# Tuning a nanobody against a DUF3168 domain-containing protein

The target, a DUF3168 domain-containing protein from Bacilli (possibly one domain of it): MDILDMIYNALIADDYINTQASGRIKFYQYPETGDMTGPYIVIDPIDSPTPANFADDTWIKIDYFLQIDVWSNDRKLSEQLADKVRDVMWHQFGFKQTSGPKEYDNGVFRDARRYRGSLYREDFINL

The starting nanobody: QVQLQQSGGGLVQAGGSLRLSCAASGRTSSVLNMGWFRQAPGKEREFVGGIYLIIRRTTYADSVRGRFTISRDDAKATVYLQMNSLKPEDTAVYYCATGKITLDLARLEKYTIWGQGTQVTVSS

The predicted pose of the binder on its target:
Amino acid sequence: MDILDMIYNALIADDYINTQASGRIKFYQYPETGDMTGPYIVIDPIDSPTPANFADDTWIKIDYFLQIDVWSNDRKLSEQLADKVRDVMWHQFGFKQTSGPKEYDNGVFRDARRYRGSLYREDFINL
Amino acid sequence: QVQLQQSGGGLVQAGGSLRLSCAASGRTSSVLNMGWFRQAPGKEREFVGGIYLIIRRTTYADSVRGRFTISRDDAKATVYLQMNSLKPEDTAVYYCATGKITLDLARLEKYTIWGQGTQVTVSS
């Protein structure tokens, strides 16, 4: 199972995130033709998944490093939605927020948080 | 859509052990959390324990902590409840459940898909 699909599925399984941004969660970039009538979210991998936790002559975990942007014309909504994304990333994946710059340009707020963590290589075989 | 099929249970003497199973089928990629609940006659359904499936982090009600253990199958979407040191007070119908994700696995209202239930009877 693809880590991006797993993150997407976890985000839409949260009632608050789904209510606020259903249909507006994309990978890599948000399309210019996309729905922007509400907050939108972009899941962007920063690095290729990296082997970790070496044992003997192999590794047992994969390191992930991703950015998840929340865009909104409402400052508090962008922060509240990003806080929920942070909580989902921590509770479902054990991924920690490592940085989180905020931007504002022409009435649109961007909360650009980065997440890092590791998962066992075979945790997704039957999920 | 997801279905949960339970197995295990039965009659056991106080101090004994039982292992319950909960197998998910269908769109199992949407199963992120699993909870175990129980309901004794005349009582409300109460939280027993739960698991965040991807990271296998577990939590338990105080009444069962140290005696019950939740685990998942490495190769299947199956969750187990190992019940040790059973007491007559553990007698109940046990249910596994899943649903929307939650920061508190004990929140009953977040569980929308339930297994059929498994009777556990602990004789004194």

The site is mostly helical. The target's Met6, Ala10 and Ala13 supply small or nonpolar surfaces, while another helical stretch presents Val88, His91, Gln92 and Phe93. Leu119 comes from a strand, and the acidic Asp15 and Asp123 lie at the margins.

The nanobody uses all three binding loops: CDR1 reaches the target's Met1, Ala10 and Gln92, CDR2 covers the region around Phe93, and CDR3 spans Ala13 to His91. Numbering runs sequentially along each chain and follows no antibody scheme. Every structure and outcome here is a computed prediction, with no affinity measurement behind it.

All changes are in the nanobody. Each mutant is made from, and compared with, the running best.

## 1. Positions 28, 57 and 110

Changing threonine 28 to tyrosine, arginine 57 to glutamine and lysine 110 to arginine is predicted to be strongly deleterious. The first two only grazed the target, while Lys110 formed a salt bridge with its Asp15. Arginine keeps that positive charge, but the mutant cannot be placed reliably, so the cause is unclear.

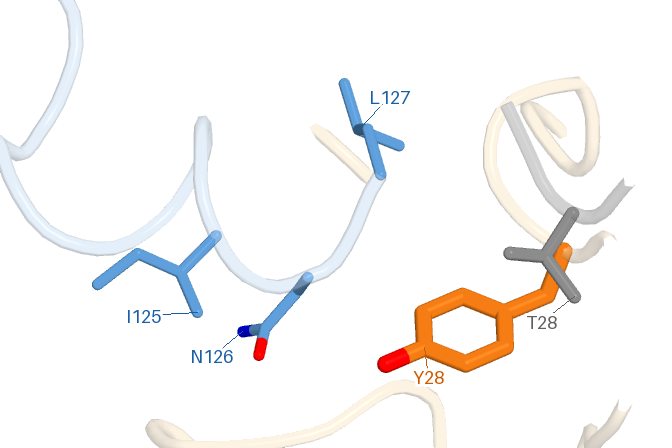
Threonine 28 to tyrosine near target Asn126 and Leu127, with the old side chain gray, the new one orange and target residues blue. In every panel, a dashed line is a polar contact in that particular model; a bond that most other predictions lack is treated as absent in the text.

## 2. Positions 29, 56 and 101

Serine 29 to leucine, arginine 56 to asparagine and isoleucine 101 to valine are together predicted to be deleterious. The binding mode becomes uncertain. Asparagine lacks the charge that paired with target Asp123, and valine may cover less of the patch formed by target Ala13, Asp14, Val88 and Gln92.

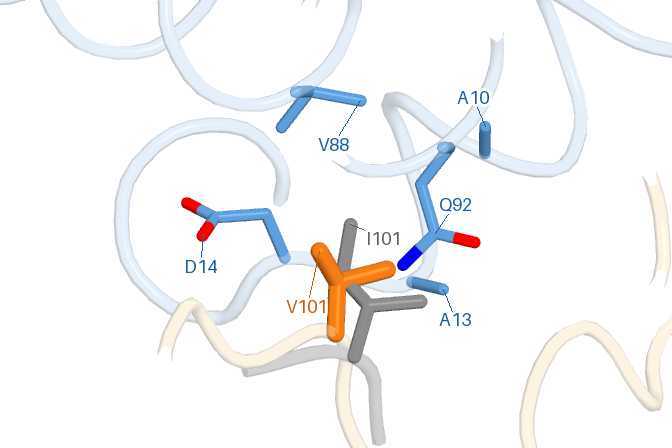
Isoleucine 101 to valine among target Ala13, Asp14, Val88 and Gln92.

## 3. Positions 54, 56 and 57

With isoleucine 54 to tyrosine, arginine 56 to asparagine and arginine 57 to threonine, the prediction is strongly deleterious. No dependable complex emerges. Ile54 sat against the target's nonpolar Met6, Phe93 and Leu119, where a bulky, hydroxyl-tipped ring may fit poorly, though CDR2 also loses two charges.

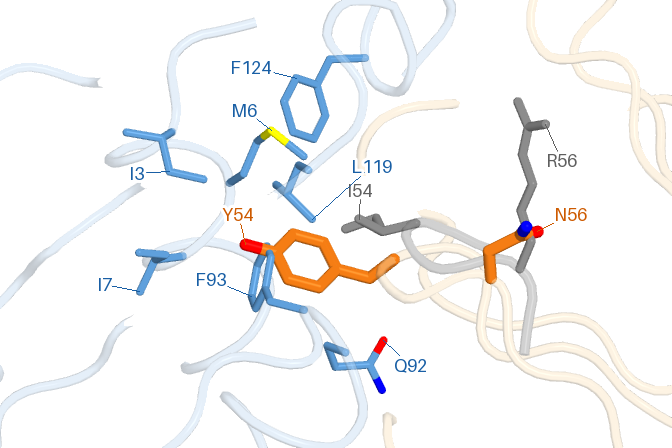
Isoleucine 54 to tyrosine and arginine 56 to asparagine, laid onto the earlier pose, with target Met6, Phe93 and Leu119.

## 4. Positions 55 and 100

The pairing of isoleucine 55 to leucine with lysine 100 to histidine is predicted to be strongly deleterious. Ile55 touched target Phe93, and Lys100 lay along target Asp15. Histidine is shorter and mostly uncharged, so it may suit that acid less, but the mutant's placement is too doubtful to tell.

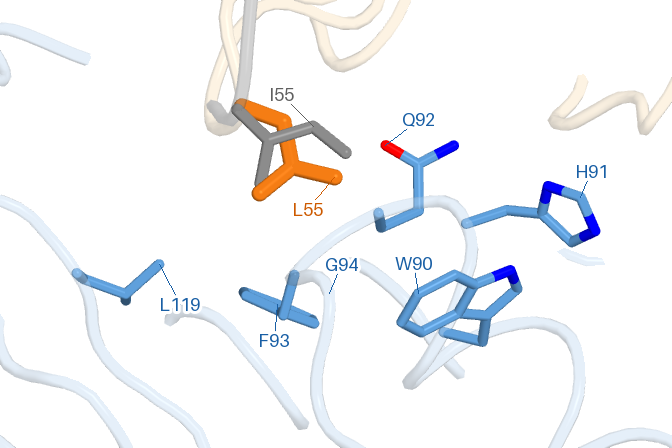
Isoleucine 55 to leucine near target His91, Gln92 and Phe93.

## 5. Positions 55 and 101

Isoleucine 55 to threonine plus isoleucine 101 to methionine is predicted to be highly deleterious. Threonine offers target Phe93 less nonpolar surface, and flexible methionine may settle less well between target Ala13 and Val88. Without a trustworthy structure, both explanations are tentative.

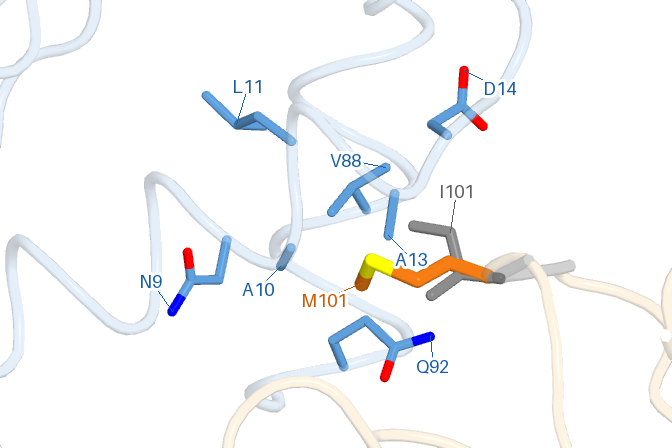
Isoleucine 101 to methionine, laid onto the earlier pose, with target Ala13, Val88 and Gln92.

## 6. Positions 30 and 103

Serine 30 to glycine with leucine 103 to alanine is predicted to be beneficial, and this mutant becomes the running best. Neither residue at 30 makes lasting contact. Leu103 touched target Asp87 and His91, whereas alanine keeps only His91, perhaps sparing the acid a greasy neighbor. The gain comes even though the nanobody's Arg56 loses its salt bridge to target Asp123.

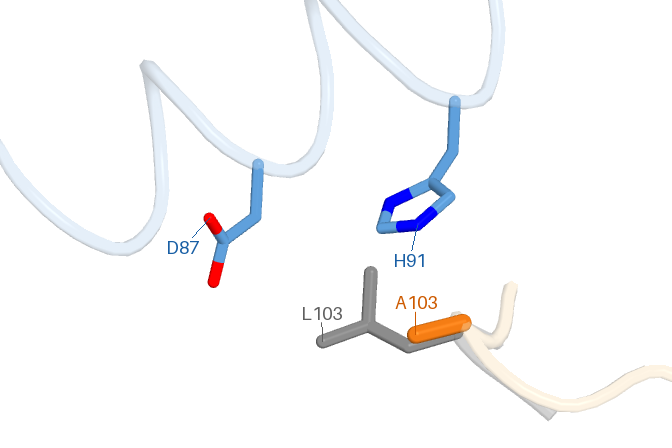
Leucine 103 to alanine beside target Asp87 and His91.

## 7. Positions 57, 103 and 110

A mutant carrying arginine 57 to tyrosine, alanine 103 to arginine and lysine 110 to proline is predicted to be strongly deleterious. Its orientation is unresolved. Arginine may crowd target His91, where alanine fitted, and proline could distort CDR3. Arg57 and Lys110 had only marginal contacts to lose.

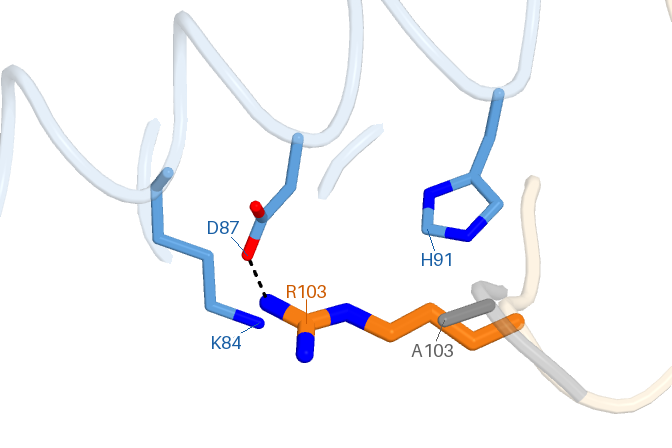
Alanine 103 to arginine near target Lys84, Asp87 and His91.

## 8. Positions 31 and 101

Valine 31 to isoleucine and isoleucine 101 to leucine give a strongly deleterious prediction. Val31 had no regular partner on the target, while Ile101 touched its Ala13, Asp14, Val88 and Gln92. Moving the side-chain branch might upset that fit in this background, but no reliable structure shows it.

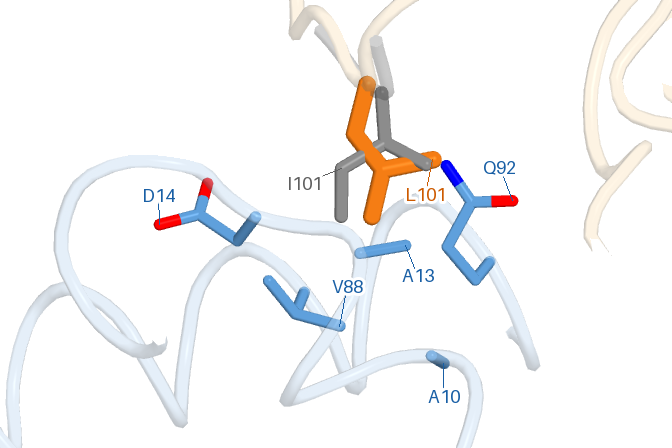
Isoleucine 101 to leucine among target Ala13, Asp14, Val88 and Gln92.

## 9. Positions 31 and 55

Combining valine 31 to isoleucine with isoleucine 55 to glutamine is predicted to be beneficial, and both changes are carried forward. Position 31 still makes no persistent contact. Gln55 keeps the contact with target Phe93, adds Gln92 and hydrogen-bonds to the His91 backbone. Its amide can satisfy backbone groups as isoleucine cannot, a plausible though unisolated source of the gain. Nearby, nanobody Tyr52 gains target Gln92, and Arg56 gains target Ile125.

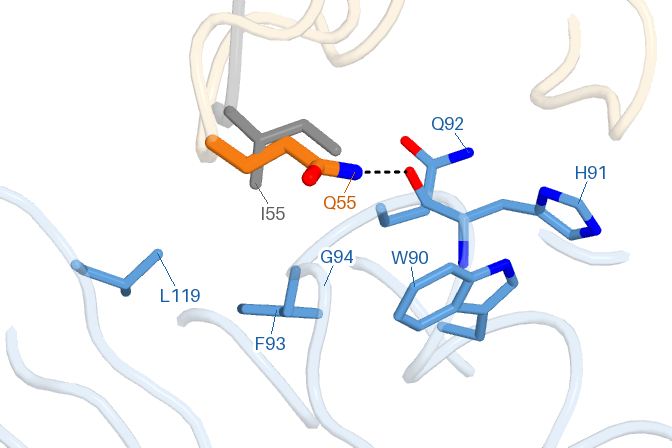
Isoleucine 55 to glutamine beside target His91, Gln92 and Phe93.

## 10. Positions 29 and 101

Serine 29 to aspartate alongside isoleucine 101 to leucine is predicted to be strongly deleterious. Asp29 only skims target Met1 and Asn9, and Leu101 loses target Val88, suggesting a looser fit. The nanobody's Arg56 regains its salt bridge to target Asp123, but its Asp74 also approaches that acid, and the new Tyr52 and Arg56 contacts from mutant 9 disappear.

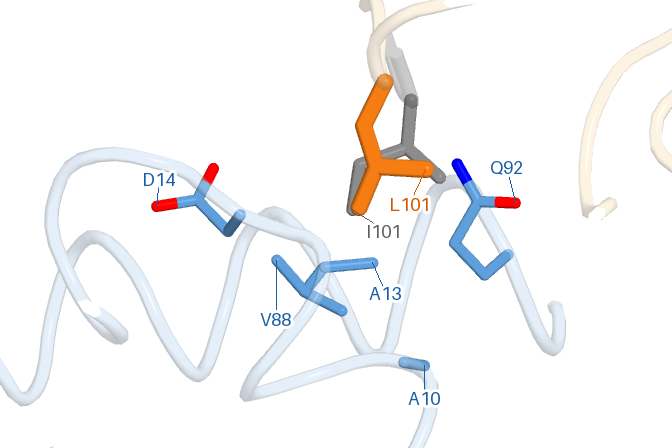
Isoleucine 101 to leucine with target Ala13, Asp14, Val88 and Gln92.

## 11. Positions 55 and 100

For glutamine 55 to isoleucine with lysine 100 to glycine, the predicted effect is strongly deleterious. Ile55 retains only target Phe93, giving up Gln92 and the backbone hydrogen bond. Gly100 loses the salt bridge Lys100 was making with target Asp15 and may loosen CDR3. Either change could be responsible.

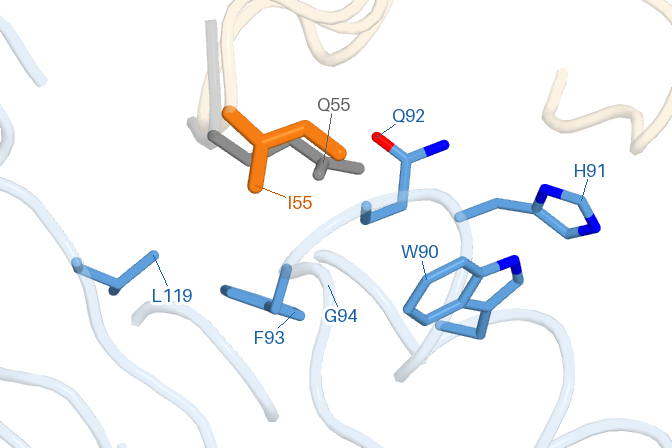
Glutamine 55 to isoleucine near target His91, Gln92 and Phe93.

## 12. Positions 29, 32 and 101

Serine 29 to aspartate, leucine 32 to phenylalanine and isoleucine 101 to leucine are jointly predicted to be beneficial, making a new running best. Leu32 touched only target Ala10, but the ring spreads across Asn9, Ala10 and Ala13, where small side chains leave room. Asp29 now rests against target Met1, and Leu101 holds all four of isoleucine's partners, including Val88.

This mutant differs from mutant 10 only by Phe32, so that change accounts for the reversal. It does so although nanobody Asn33 loses its hydrogen bond to target Gln92, and Lys100 its salt bridge to target Asp15.

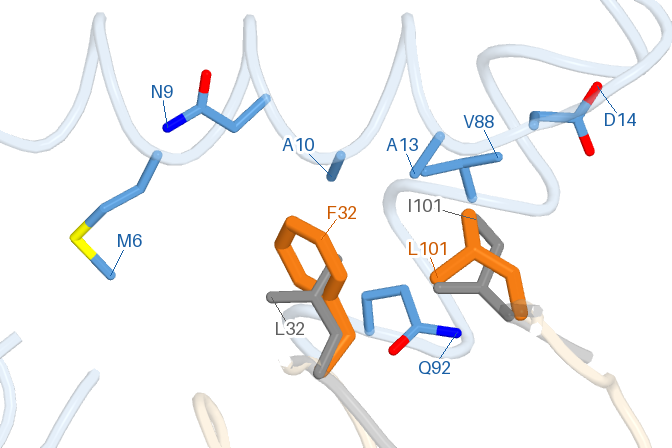
Isoleucine 101 to leucine and leucine 32 to phenylalanine, with target Asn9, Ala10, Ala13 and Val88.

## 13. Positions 29, 52 and 101

Aspartate 29 to glycine, tyrosine 52 to arginine and leucine 101 to tyrosine are predicted to be strongly deleterious. Gly29 scarcely reaches target Met1, while Arg52 still meets target His91. Tyr101 hydrogen-bonds to His91 and the Ala13 backbone, and two salt bridges form with target Asp15. However, the nanobody shifts, separating its Phe32 from target Ala13 and its Ala103 from His91. The added polar contacts apparently do not compensate.

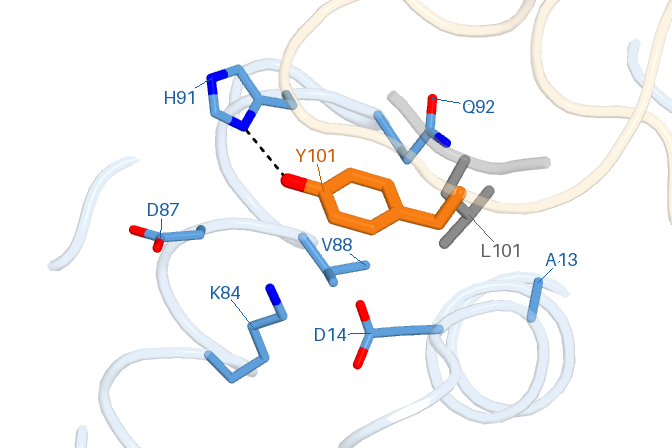
Leucine 101 to tyrosine among target Ala13, Val88, His91 and Gln92.

## 14. Positions 33, 54 and 101

Together, asparagine 33 to tyrosine, isoleucine 54 to phenylalanine and leucine 101 to tyrosine are predicted to be deleterious. Position 33 still just brushes target Gln92, and Phe54 trades nonpolar target Leu119 for charged Asp123. Tyr101 hydrogen-bonds to target His91 and the Ala13 and Asp87 backbones. Yet nanobody Phe32 again leaves Ala13, now touching target Gln92 and Phe93, so the larger residue at 101 may be displacing it.

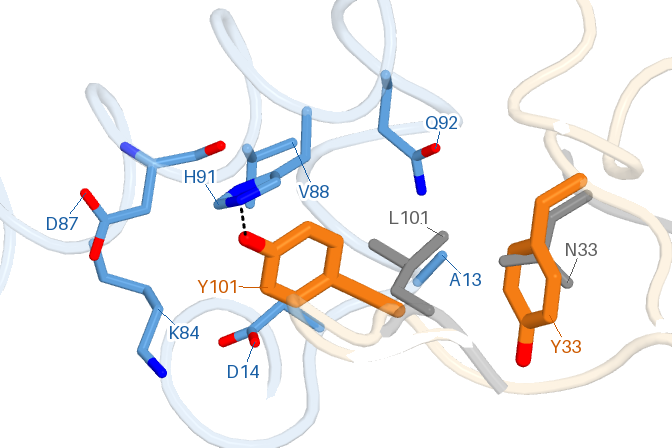
Leucine 101 to tyrosine and asparagine 33 to tyrosine, with target Asp87, His91 and Gln92.

## 15. Positions 32, 55 and 101

The prediction for phenylalanine 32 to leucine, glutamine 55 to threonine and leucine 101 to tyrosine is strongly deleterious. No credible binding geometry is found. The ring covering target Asn9, Ala10 and Ala13 is gone, and threonine is probably too short for the hydrogen bonds Gln55 made to the target's Trp90 and His91 backbone.

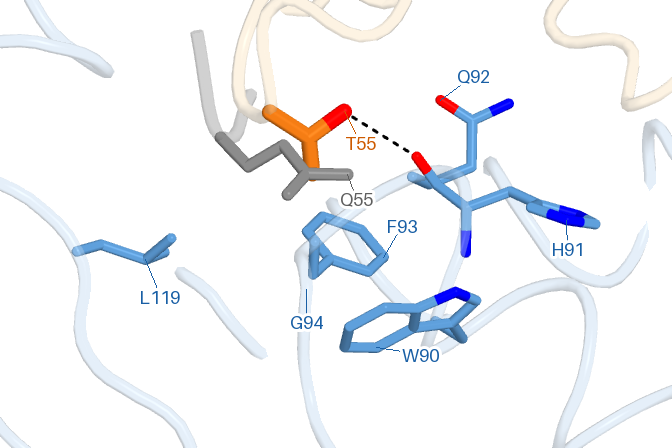
Glutamine 55 to threonine near target Trp90, His91 and Phe93.

## 16. Positions 29, 56 and 102

Changing aspartate 29 to leucine, arginine 56 to leucine and threonine 102 to glutamate is predicted to be highly deleterious. Leu29 keeps target Met1, Leu56 picks up target Ile125, and Glu102 lightly contacts target Gln92. Nanobody Lys100 even regains its salt bridge. These contacts do not explain the decline.

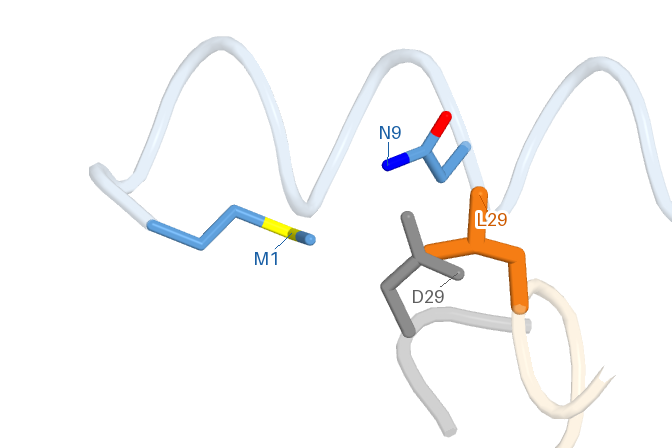
Aspartate 29 to leucine beside target Met1 and Asn9.

## 17. Positions 29, 52 and 55

Aspartate 29 to isoleucine, tyrosine 52 to threonine and glutamine 55 to tyrosine are predicted to be strongly deleterious. The arrangement of the complex is uncertain. Threonine removes the ring that lay against target His91, and a rigid tyrosine at 55 probably cannot reproduce glutamine's backbone hydrogen bonds.

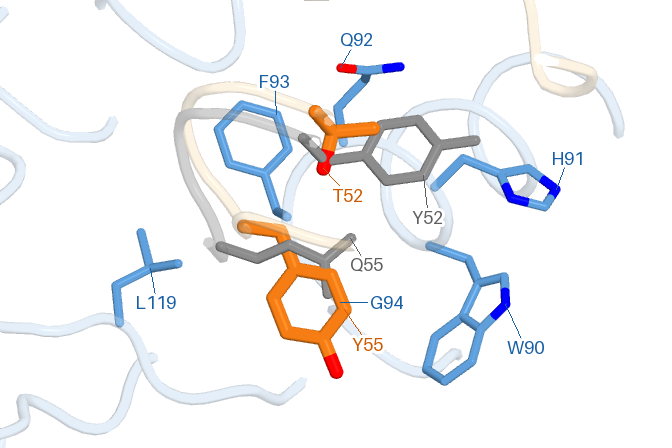
Glutamine 55 to tyrosine and tyrosine 52 to threonine, with target Trp90, His91 and Phe93.

## The final design

The overall best is mutant 12: QVQLQQSGGGLVQAGGSLRLSCAASGRTDGIFNMGWFRQAPGKEREFVGGIYLIQRRTTYADSVRGRFTISRDDAKATVYLQMNSLKPEDTAVYYCATGKLTADLARLEKYTIWGQGTQVTVSS

It carries Asp29, Gly30, Ile31, Phe32, Gln55, Leu101 and Ala103. Together these changes are predicted to be strongly beneficial relative to the start, and the interface is modelled with confidence.

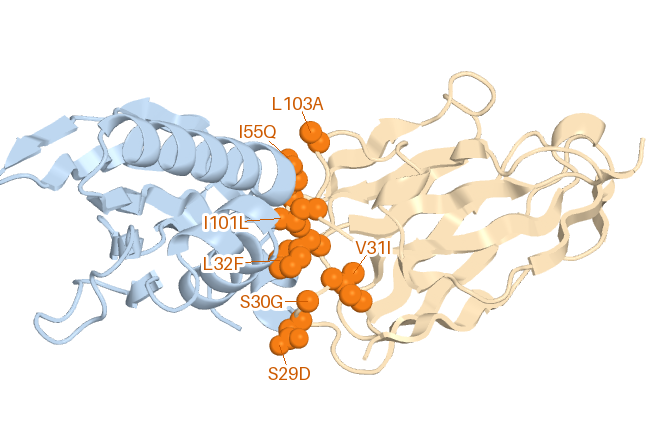
The final complex, with the target pale blue, the nanobody pale orange and side chains that differ from the start as orange spheres.

## What this target wants

The predictions favor close packing plus hydrogen bonds to the target's backbone. The clearest preference is phenylalanine at nanobody position 32, across target Asn9, Ala10 and Ala13. Glutamine at 55 appears suited to bonding with the target's Trp90 and His91 backbone while lying against Phe93.

Around these, the favored design keeps aliphatic Ile54 against target Met6, Phe93 and Leu119, with aromatic Tyr52 and small Ala103 against target His91. Position 101 takes a branched aliphatic residue between target Ala13 and Val88, although leucine succeeds only alongside Phe32. At the edge, nanobody Asp29 touches target Met1, and framework Asp74 remains near the like-charged target Glu122.

The predictions discourage aromatic rings at 54, 55 and 101 and arginine at 103, with the caveat that each was tried only with other changes. They also give little reason to chase salt bridges to target Asp15 or Asp123, which vanish in two beneficial mutants and return in several deleterious ones.